# Editing a nanobody against tropinone reductase I

Target, tropinone reductase I from Pentapetalae: MAEAKINLGDRWSLKGLTALVTGGSRGIGHAIVEELARSGAVVHTCSRSQRDLHERLLEWESKGLKVTGSVCDLISRDEREKLMETVSSAFDGKLNILVSLAPY

Starting nanobody binder, numbered sequentially along the chain: EVQLVESGGGLVQPGGSLRLSCAASGVTLSSDDMGWFRQAPGKGREFVATHYRSGNSDRTNYADSVKGRFTISRDNAGNSVYLQMNSLRAEDTAVYYCLFDPYYNGIFAFYKSYWGQGTQVTVSS

Structure prediction before any mutation:
């Protein structure tokens, strides 16, 4: 068995990085938000349903995950543009990771 | 240090009223988002009401289950926020938590929001 086993845990930490995941309240988006946040990133996500967004944000808070959210209808170009402005302001212009799962 | 202290809970009969208060110290409430959440036994925290500013207008939002019965308000001079609860029902029985989010700007940031200790509301005949 010649495969080298290197501890990569510390090098795969996302601590100090910021991420936006669009559509993170359900399905694959939900899993991506959780994985990024568990790795140490501060994650912002969005949903057009405030109720769904609150439920997910409270769930993630209870798990010690640093996730924020805003209400956004991803079908609307104006709302997508406002989302990017809001996220840029919240992260002081330092968005490191973008995962777009927008429904079209 | 930011502290939120809820008060005004208690035991009330169905159809009764209570007014919850949340006093804040270490922060000024004039422009920040304020809210009420509640937690019934064995359940997670559930949204009740929010008050926030949008431009020059105050705005409120309520859970469907409390619309028309509950009113959120605030007193900027007293650094307090209130929840007037009318026509109380058994399903309103819960611990009620006040929430202050000093970073709110269209963003919900529950993991860094300030939460009070809660006040118990029990609706029972």

All structures and outcomes here were computed, and none was confirmed by experiment.

## CDR3 against the target's helix and strands

The predicted consequence of p.Phe110Arg/p.Tyr111Ile was greatly weakened binding. In the parent sequence (the best design so far), binder Phe110 lay against target helix residues His54, Leu57 and Leu58, while binder Tyr111 covered target Lys66, Val67 and Thr68. The mutant could not be placed reliably. A charge beside two leucines may have been costly, but the edits were not separated.

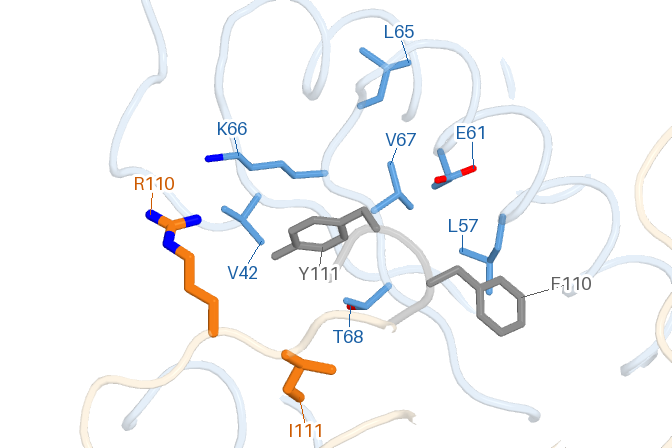
Edits p.Phe110Arg/p.Tyr111Ile overlaid on the parent pose near target Leu57, Glu61 and Lys66, with old side chains gray, new ones orange and target residues blue. Only one of the repeated predictions is pictured each time, with dashes for its possible hydrogen bonds; a bond that most other predictions lack is treated as absent in the text.

For p.Ile107Gln/p.Phe110Val, the computed call was far worse. Binder Ile107 had rested on target His44, Thr68 and Thr86, and no dependable binding mode remained. Making this position polar while shrinking binder residue 110 plausibly loosened two patches at once.

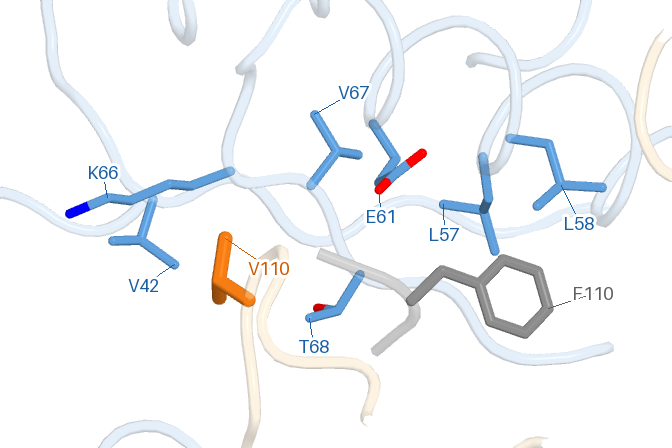
Edit p.Phe110Val overlaid on the parent pose near target Leu57, Leu58 and Glu61.

With p.Tyr111Glu, the binder was predicted to bind far worse. The ring that had covered target Lys66, Val67 and Thr68 was gone, and the complex became uncertain. A carboxylate apparently could not replace that broad surface, even with a lysine nearby.

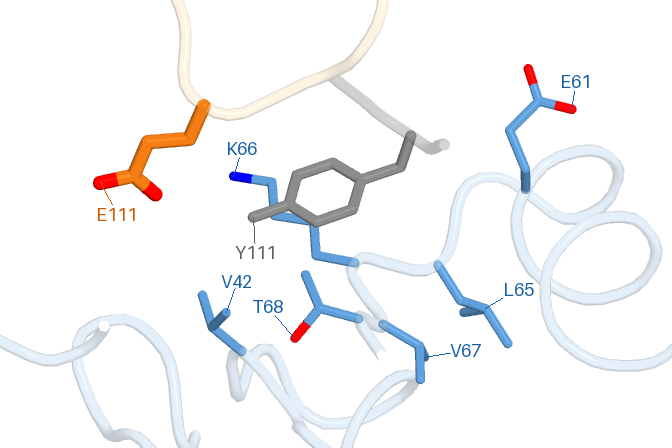
Edit p.Tyr111Glu overlaid on the parent pose near target Glu61, Lys66, Val67 and Thr68.

The modelled consequence of p.Ala109Tyr/p.Tyr111Asn was much weaker binding. Binder Ala109 had only grazed target Thr68, and the mutant had no trustworthy placement. Added bulk at 109, loss of the binder's Tyr111 ring, or both could have been responsible.

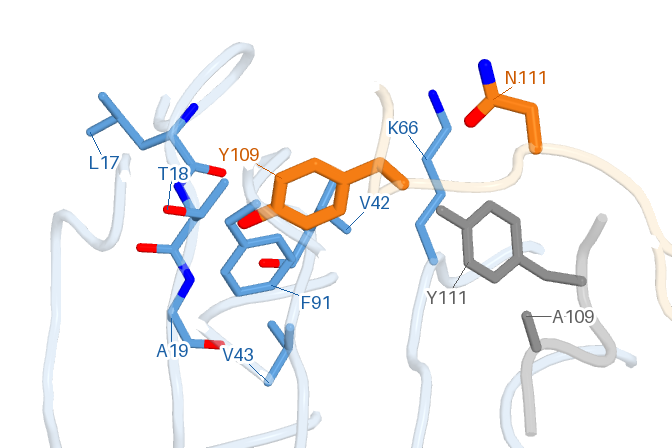
Edits p.Ala109Tyr/p.Tyr111Asn overlaid on the parent pose, with target Val42, Lys66 and Phe91.

For p.Phe110Leu/p.Tyr111Phe, the predicted call was far worse. Both edits were conservative, yet the parent's contacts with target Leu57, Leu58 and Lys66 through Thr68 gave way to an uncertain arrangement. Hydrophobic character alone seemed insufficient, although the altered shape at binder 110 and the missing hydroxyl at 111 could not be judged apart.

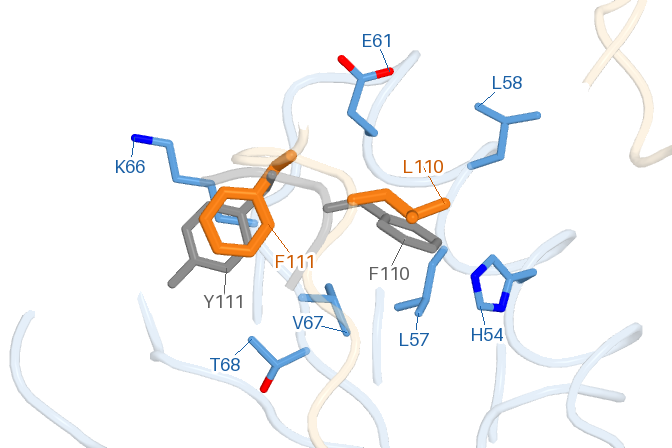
Edits p.Phe110Leu/p.Tyr111Phe beside target His54, Leu57, Leu58 and Lys66.

Given p.Gly106Ser/p.Phe110Val, the binder was expected to bind far worse. Binder Gly106 had brushed target Gly69 and Ser70, and the mutant found no convincing position. Serine may have restricted the loop, or valine may have fallen short of the target helix.

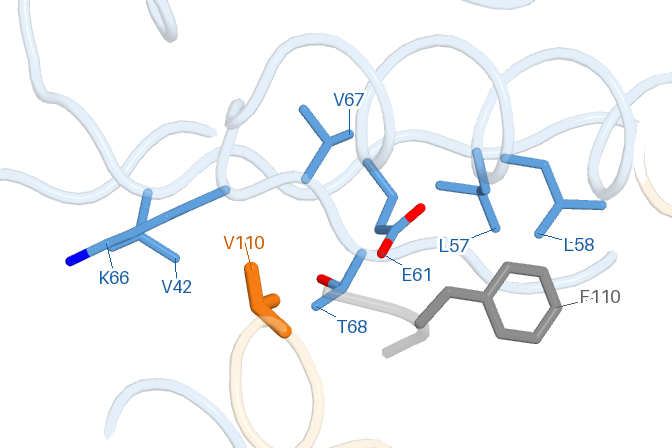
Edit p.Phe110Val overlaid on the parent pose near target Leu57, Leu58 and Val67.

## CDR2 and the middle of CDR3

The predicted consequence of p.Asp58Gly was strengthened binding, and the edit entered the parent sequence. Neither aspartate nor glycine at this binder CDR2 position made a lasting contact with the target, so the contacts did not explain the gain.

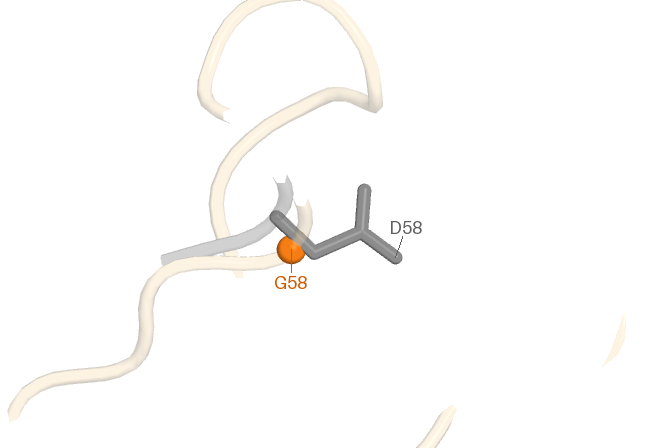
Edit p.Asp58Gly, with the old binder overlaid on the new pose and no target residue close enough to draw.

For p.Ile107His, the computed call was worse. In the updated parent sequence, binder Ile107 leaned only on target Thr86, whereas histidine also reached target His44 and Thr68. Touching more residues did not help, perhaps because a polar ring suited this site less than an aliphatic side chain.

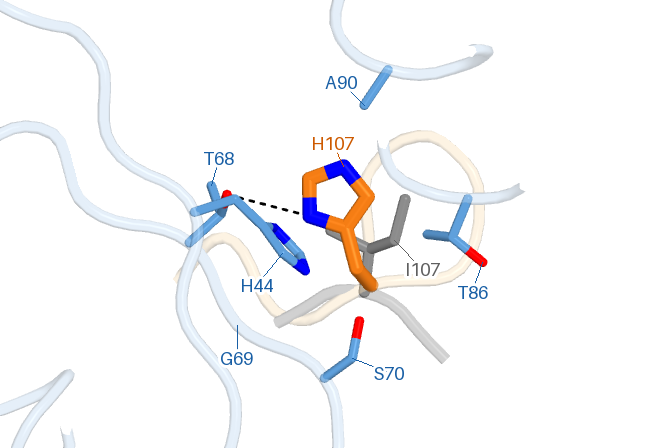
Edit p.Ile107His beside target His44, Thr68 and Thr86.

With p.Gly55Arg/p.Phe110Leu, the binder was predicted to bind far worse. Binder Gly55 in CDR2 had no persistent target partner, while binder Phe110 still met target His54, Leu57 and Leu58. The mutant's orientation was unresolved. Leucine at 110 again accompanied a large loss, but the arginine could also have contributed.

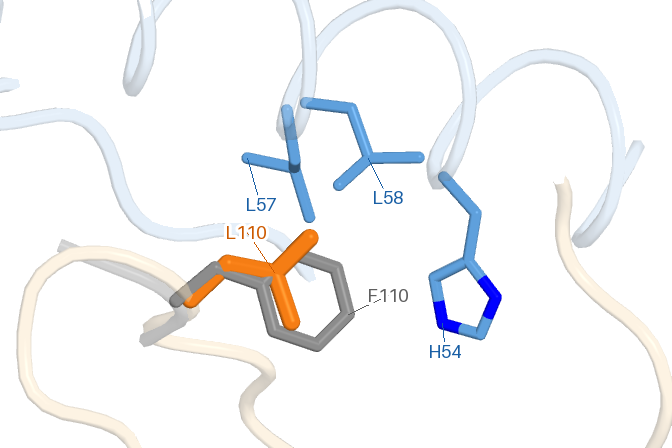
Edit p.Phe110Leu beside target His54, Leu57 and Leu58.

## CDR3 along the target helix

The modelled consequence of p.Phe108Tyr/p.Phe110Tyr was sharply weakened binding. Binder Phe108 had nestled against target Gln50, Leu53, His54 and Leu57, with a hydrogen bond between its backbone and that of target Gly69. No reliable complex emerged. The added hydroxyls may have been hard to accommodate against this leucine-rich face.

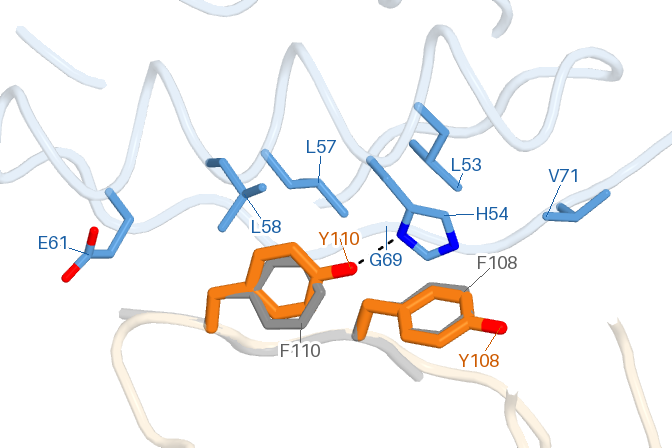
Edits p.Phe108Tyr/p.Phe110Tyr beside target Leu53, His54, Leu57 and Leu58.

For p.Phe110Ile, the predicted call was far worse. Without the ring against target His54, Leu57 and Leu58, the binder could not be positioned with confidence. This single edit suggested that a smaller, branched side chain could not support the interface in this parent sequence.

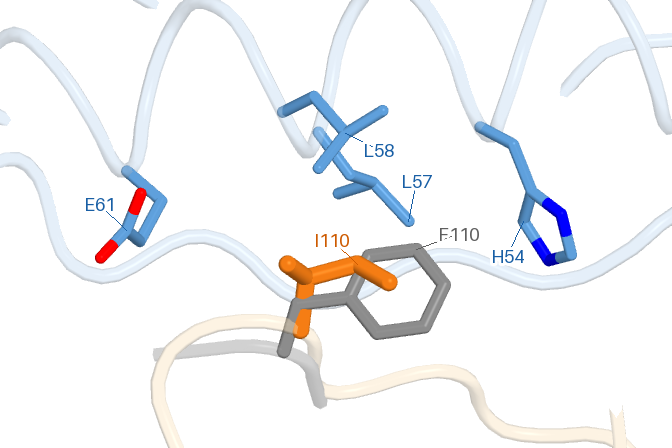
Edit p.Phe110Ile beside target His54, Leu57, Leu58 and Glu61.

Given p.Asp101Gly/p.Phe110Ile, the binder was expected to bind far better, and both edits were carried forward. The binder shifted, bringing its Ile110 against target Leu57, Leu58 and Glu61. Binder Glu46 gained a salt bridge to target Arg51, and binder Phe47 and Tyr104 reached target Gln50 and Thr68, respectively. In exchange, binder Phe37 left target Leu58, binder Ile107 left target Thr86, and binder Arg45 lost its salt bridge to target Glu61.

Binder residue 101 made no stable target contact before or after, yet it alone distinguished this mutant from the previous one. Glycine may have let CDR3 adopt a shape in which isoleucine fitted. It was not tested with Phe110 retained.

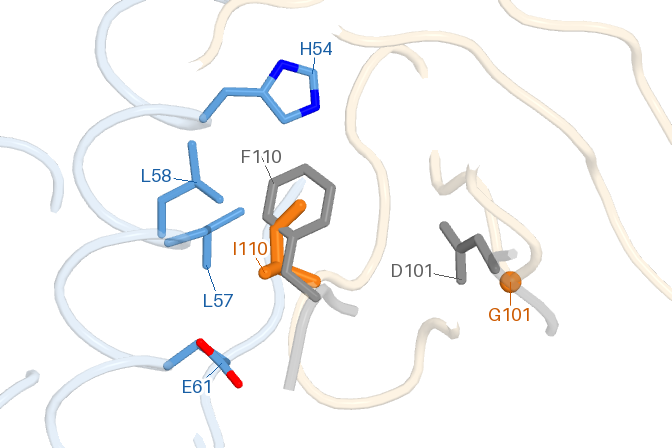
Edits p.Asp101Gly/p.Phe110Ile, with target His54, Leu57, Leu58 and Glu61.

## The CDR3 backbone and the interface rim

The predicted consequence of p.Asn105Trp/p.Phe108Thr was much weaker binding. Binder Asn105 had hydrogen-bonded to the backbone of target Val71 and rested against target Lys82, while the backbone of binder Phe108 bonded to target His54. The mutant had no credible placement. Tryptophan may have crowded its site, or threonine may have reshaped the loop.

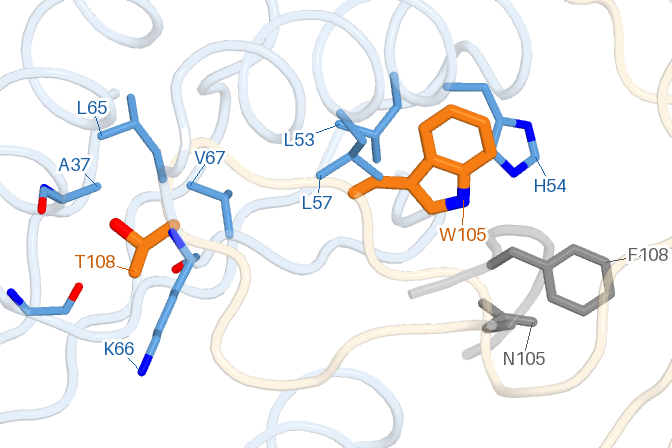
Edits p.Asn105Trp/p.Phe108Thr overlaid on the parent pose, with target Leu53, His54 and Leu57.

For p.Asp33Ala/p.Tyr103Phe, the computed call was better, and both edits joined the parent sequence. Binder residue 33 in CDR1 had no regular target contact in either form, and binder residue 103 lost its faint touch on target Gln50. In the binder's framework, Phe37 regained target Leu58 and Asn61 formed a hydrogen bond to target Gln50. The benefit appeared indirect and could not be assigned to either edit.

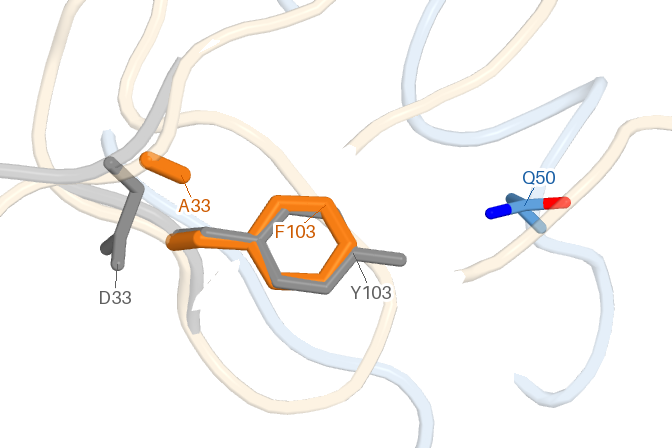
Edits p.Asp33Ala/p.Tyr103Phe, with target Gln50.

With p.Gly106Ala/p.Phe108Tyr, the binder was predicted to bind far worse. The backbones of binder Gly106 and Phe108 had hydrogen-bonded to target Gln50 and His54, respectively, and the mutant's binding mode was uncertain. Such bonds depend on close geometry, which an extra methyl or hydroxyl might have disturbed.

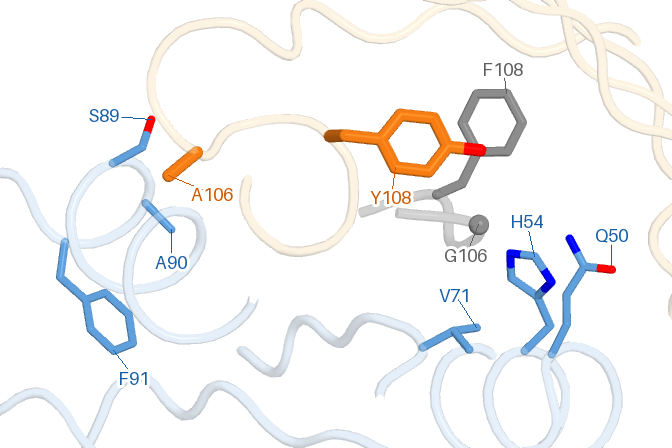
Edits p.Gly106Ala/p.Phe108Tyr overlaid on the parent pose near target Gln50, His54 and Val71.

The modelled consequence of p.Ile107Val/p.Lys112Met was roughly preserved binding, and the parent sequence was retained. Binder Val107 kept isoleucine's contacts with target Leu53, Gly69 and Ser70 but lost those with Gln50, His54 and Val71. Binder Lys112 had skimmed target Thr68 and Ala90, while methionine skimmed only Thr68. A smaller aliphatic residue at 107 seemed tolerable, unless the edits offset each other.

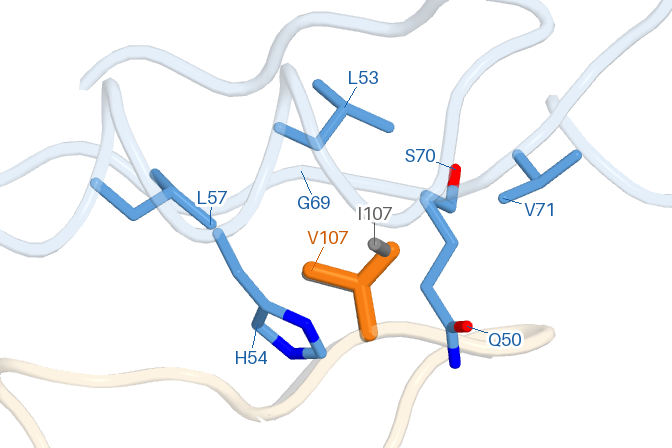
Edit p.Ile107Val beside target Leu53, Gly69, Ser70 and Val71.

For p.Asn105Asp, the predicted call was no real difference, and the edit was not kept. Aspartate preserved the backbone pairing with target Val71 but lost the other hydrogen bond to it. It also traded a hydrogen bond to target Lys82 for a salt bridge and gained a hydrogen bond to target Thr86. These changes plausibly balanced out.

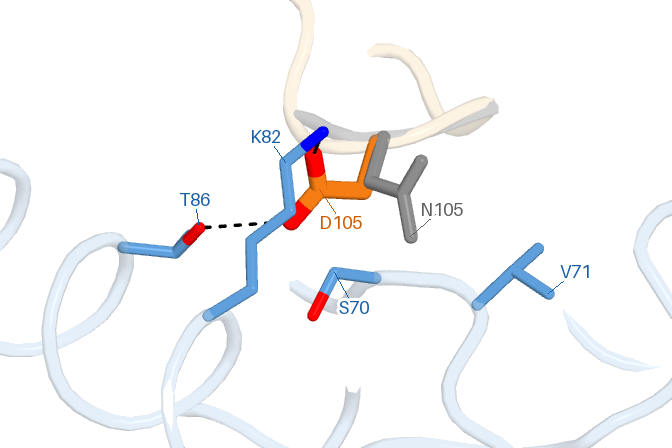
Edit p.Asn105Asp beside target Ser70, Val71, Lys82 and Thr86.

## The whole interface

The best design carried p.Asp33Ala/p.Asp58Gly/p.Asp101Gly/p.Tyr103Phe/p.Phe110Ile. It was predicted to bind far better than the starting nanobody, with a confidently modelled interface.

Final sequence: EVQLVESGGGLVQPGGSLRLSCAASGVTLSSDAMGWFRQAPGKGREFVATHYRSGNSGRTNYADSVKGRFTISRDNAGNSVYLQMNSLRAEDTAVYYCLFGPFYNGIFAIYKSYWGQGTQVTVSS

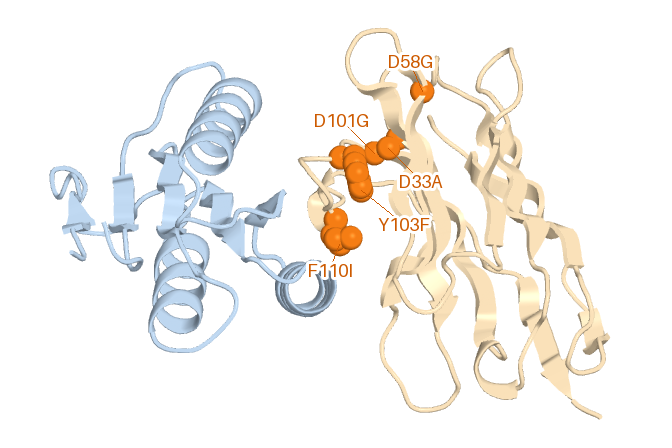
The final complex, with the target pale blue, the binder pale orange and side chains that differ from the start as orange spheres.

The predictions favored hydrophobic cover for the target helix around His54, Leu57 and Leu58, supplied by binder Ile110 and framework residues Phe37, Phe47 and Trp115, with binder Arg45 alongside. They also favored an aliphatic residue at binder 107, between target Leu53 and the strand from Gly69 to Val71. Binder Tyr104 and Tyr111 laid broad rings around target Thr68.

Polar anchoring came from asparagine or aspartate at binder 105, facing target Val71 and Lys82, and from the backbones of binder Gly106 and Phe108. Every improvement also replaced a binder aspartate outside the contact surface with glycine or alanine, although the contacts did not establish why.

The predictions argued against glutamate at binder 111 and histidine at 107. Other replacements of binder Tyr111, and those of Gly106 and Phe108, also fared badly, though they were tested only in pairs. Binder position 110 needed a hydrophobic side chain matched to its loop: phenylalanine alongside Asp101, and isoleucine only alongside Gly101.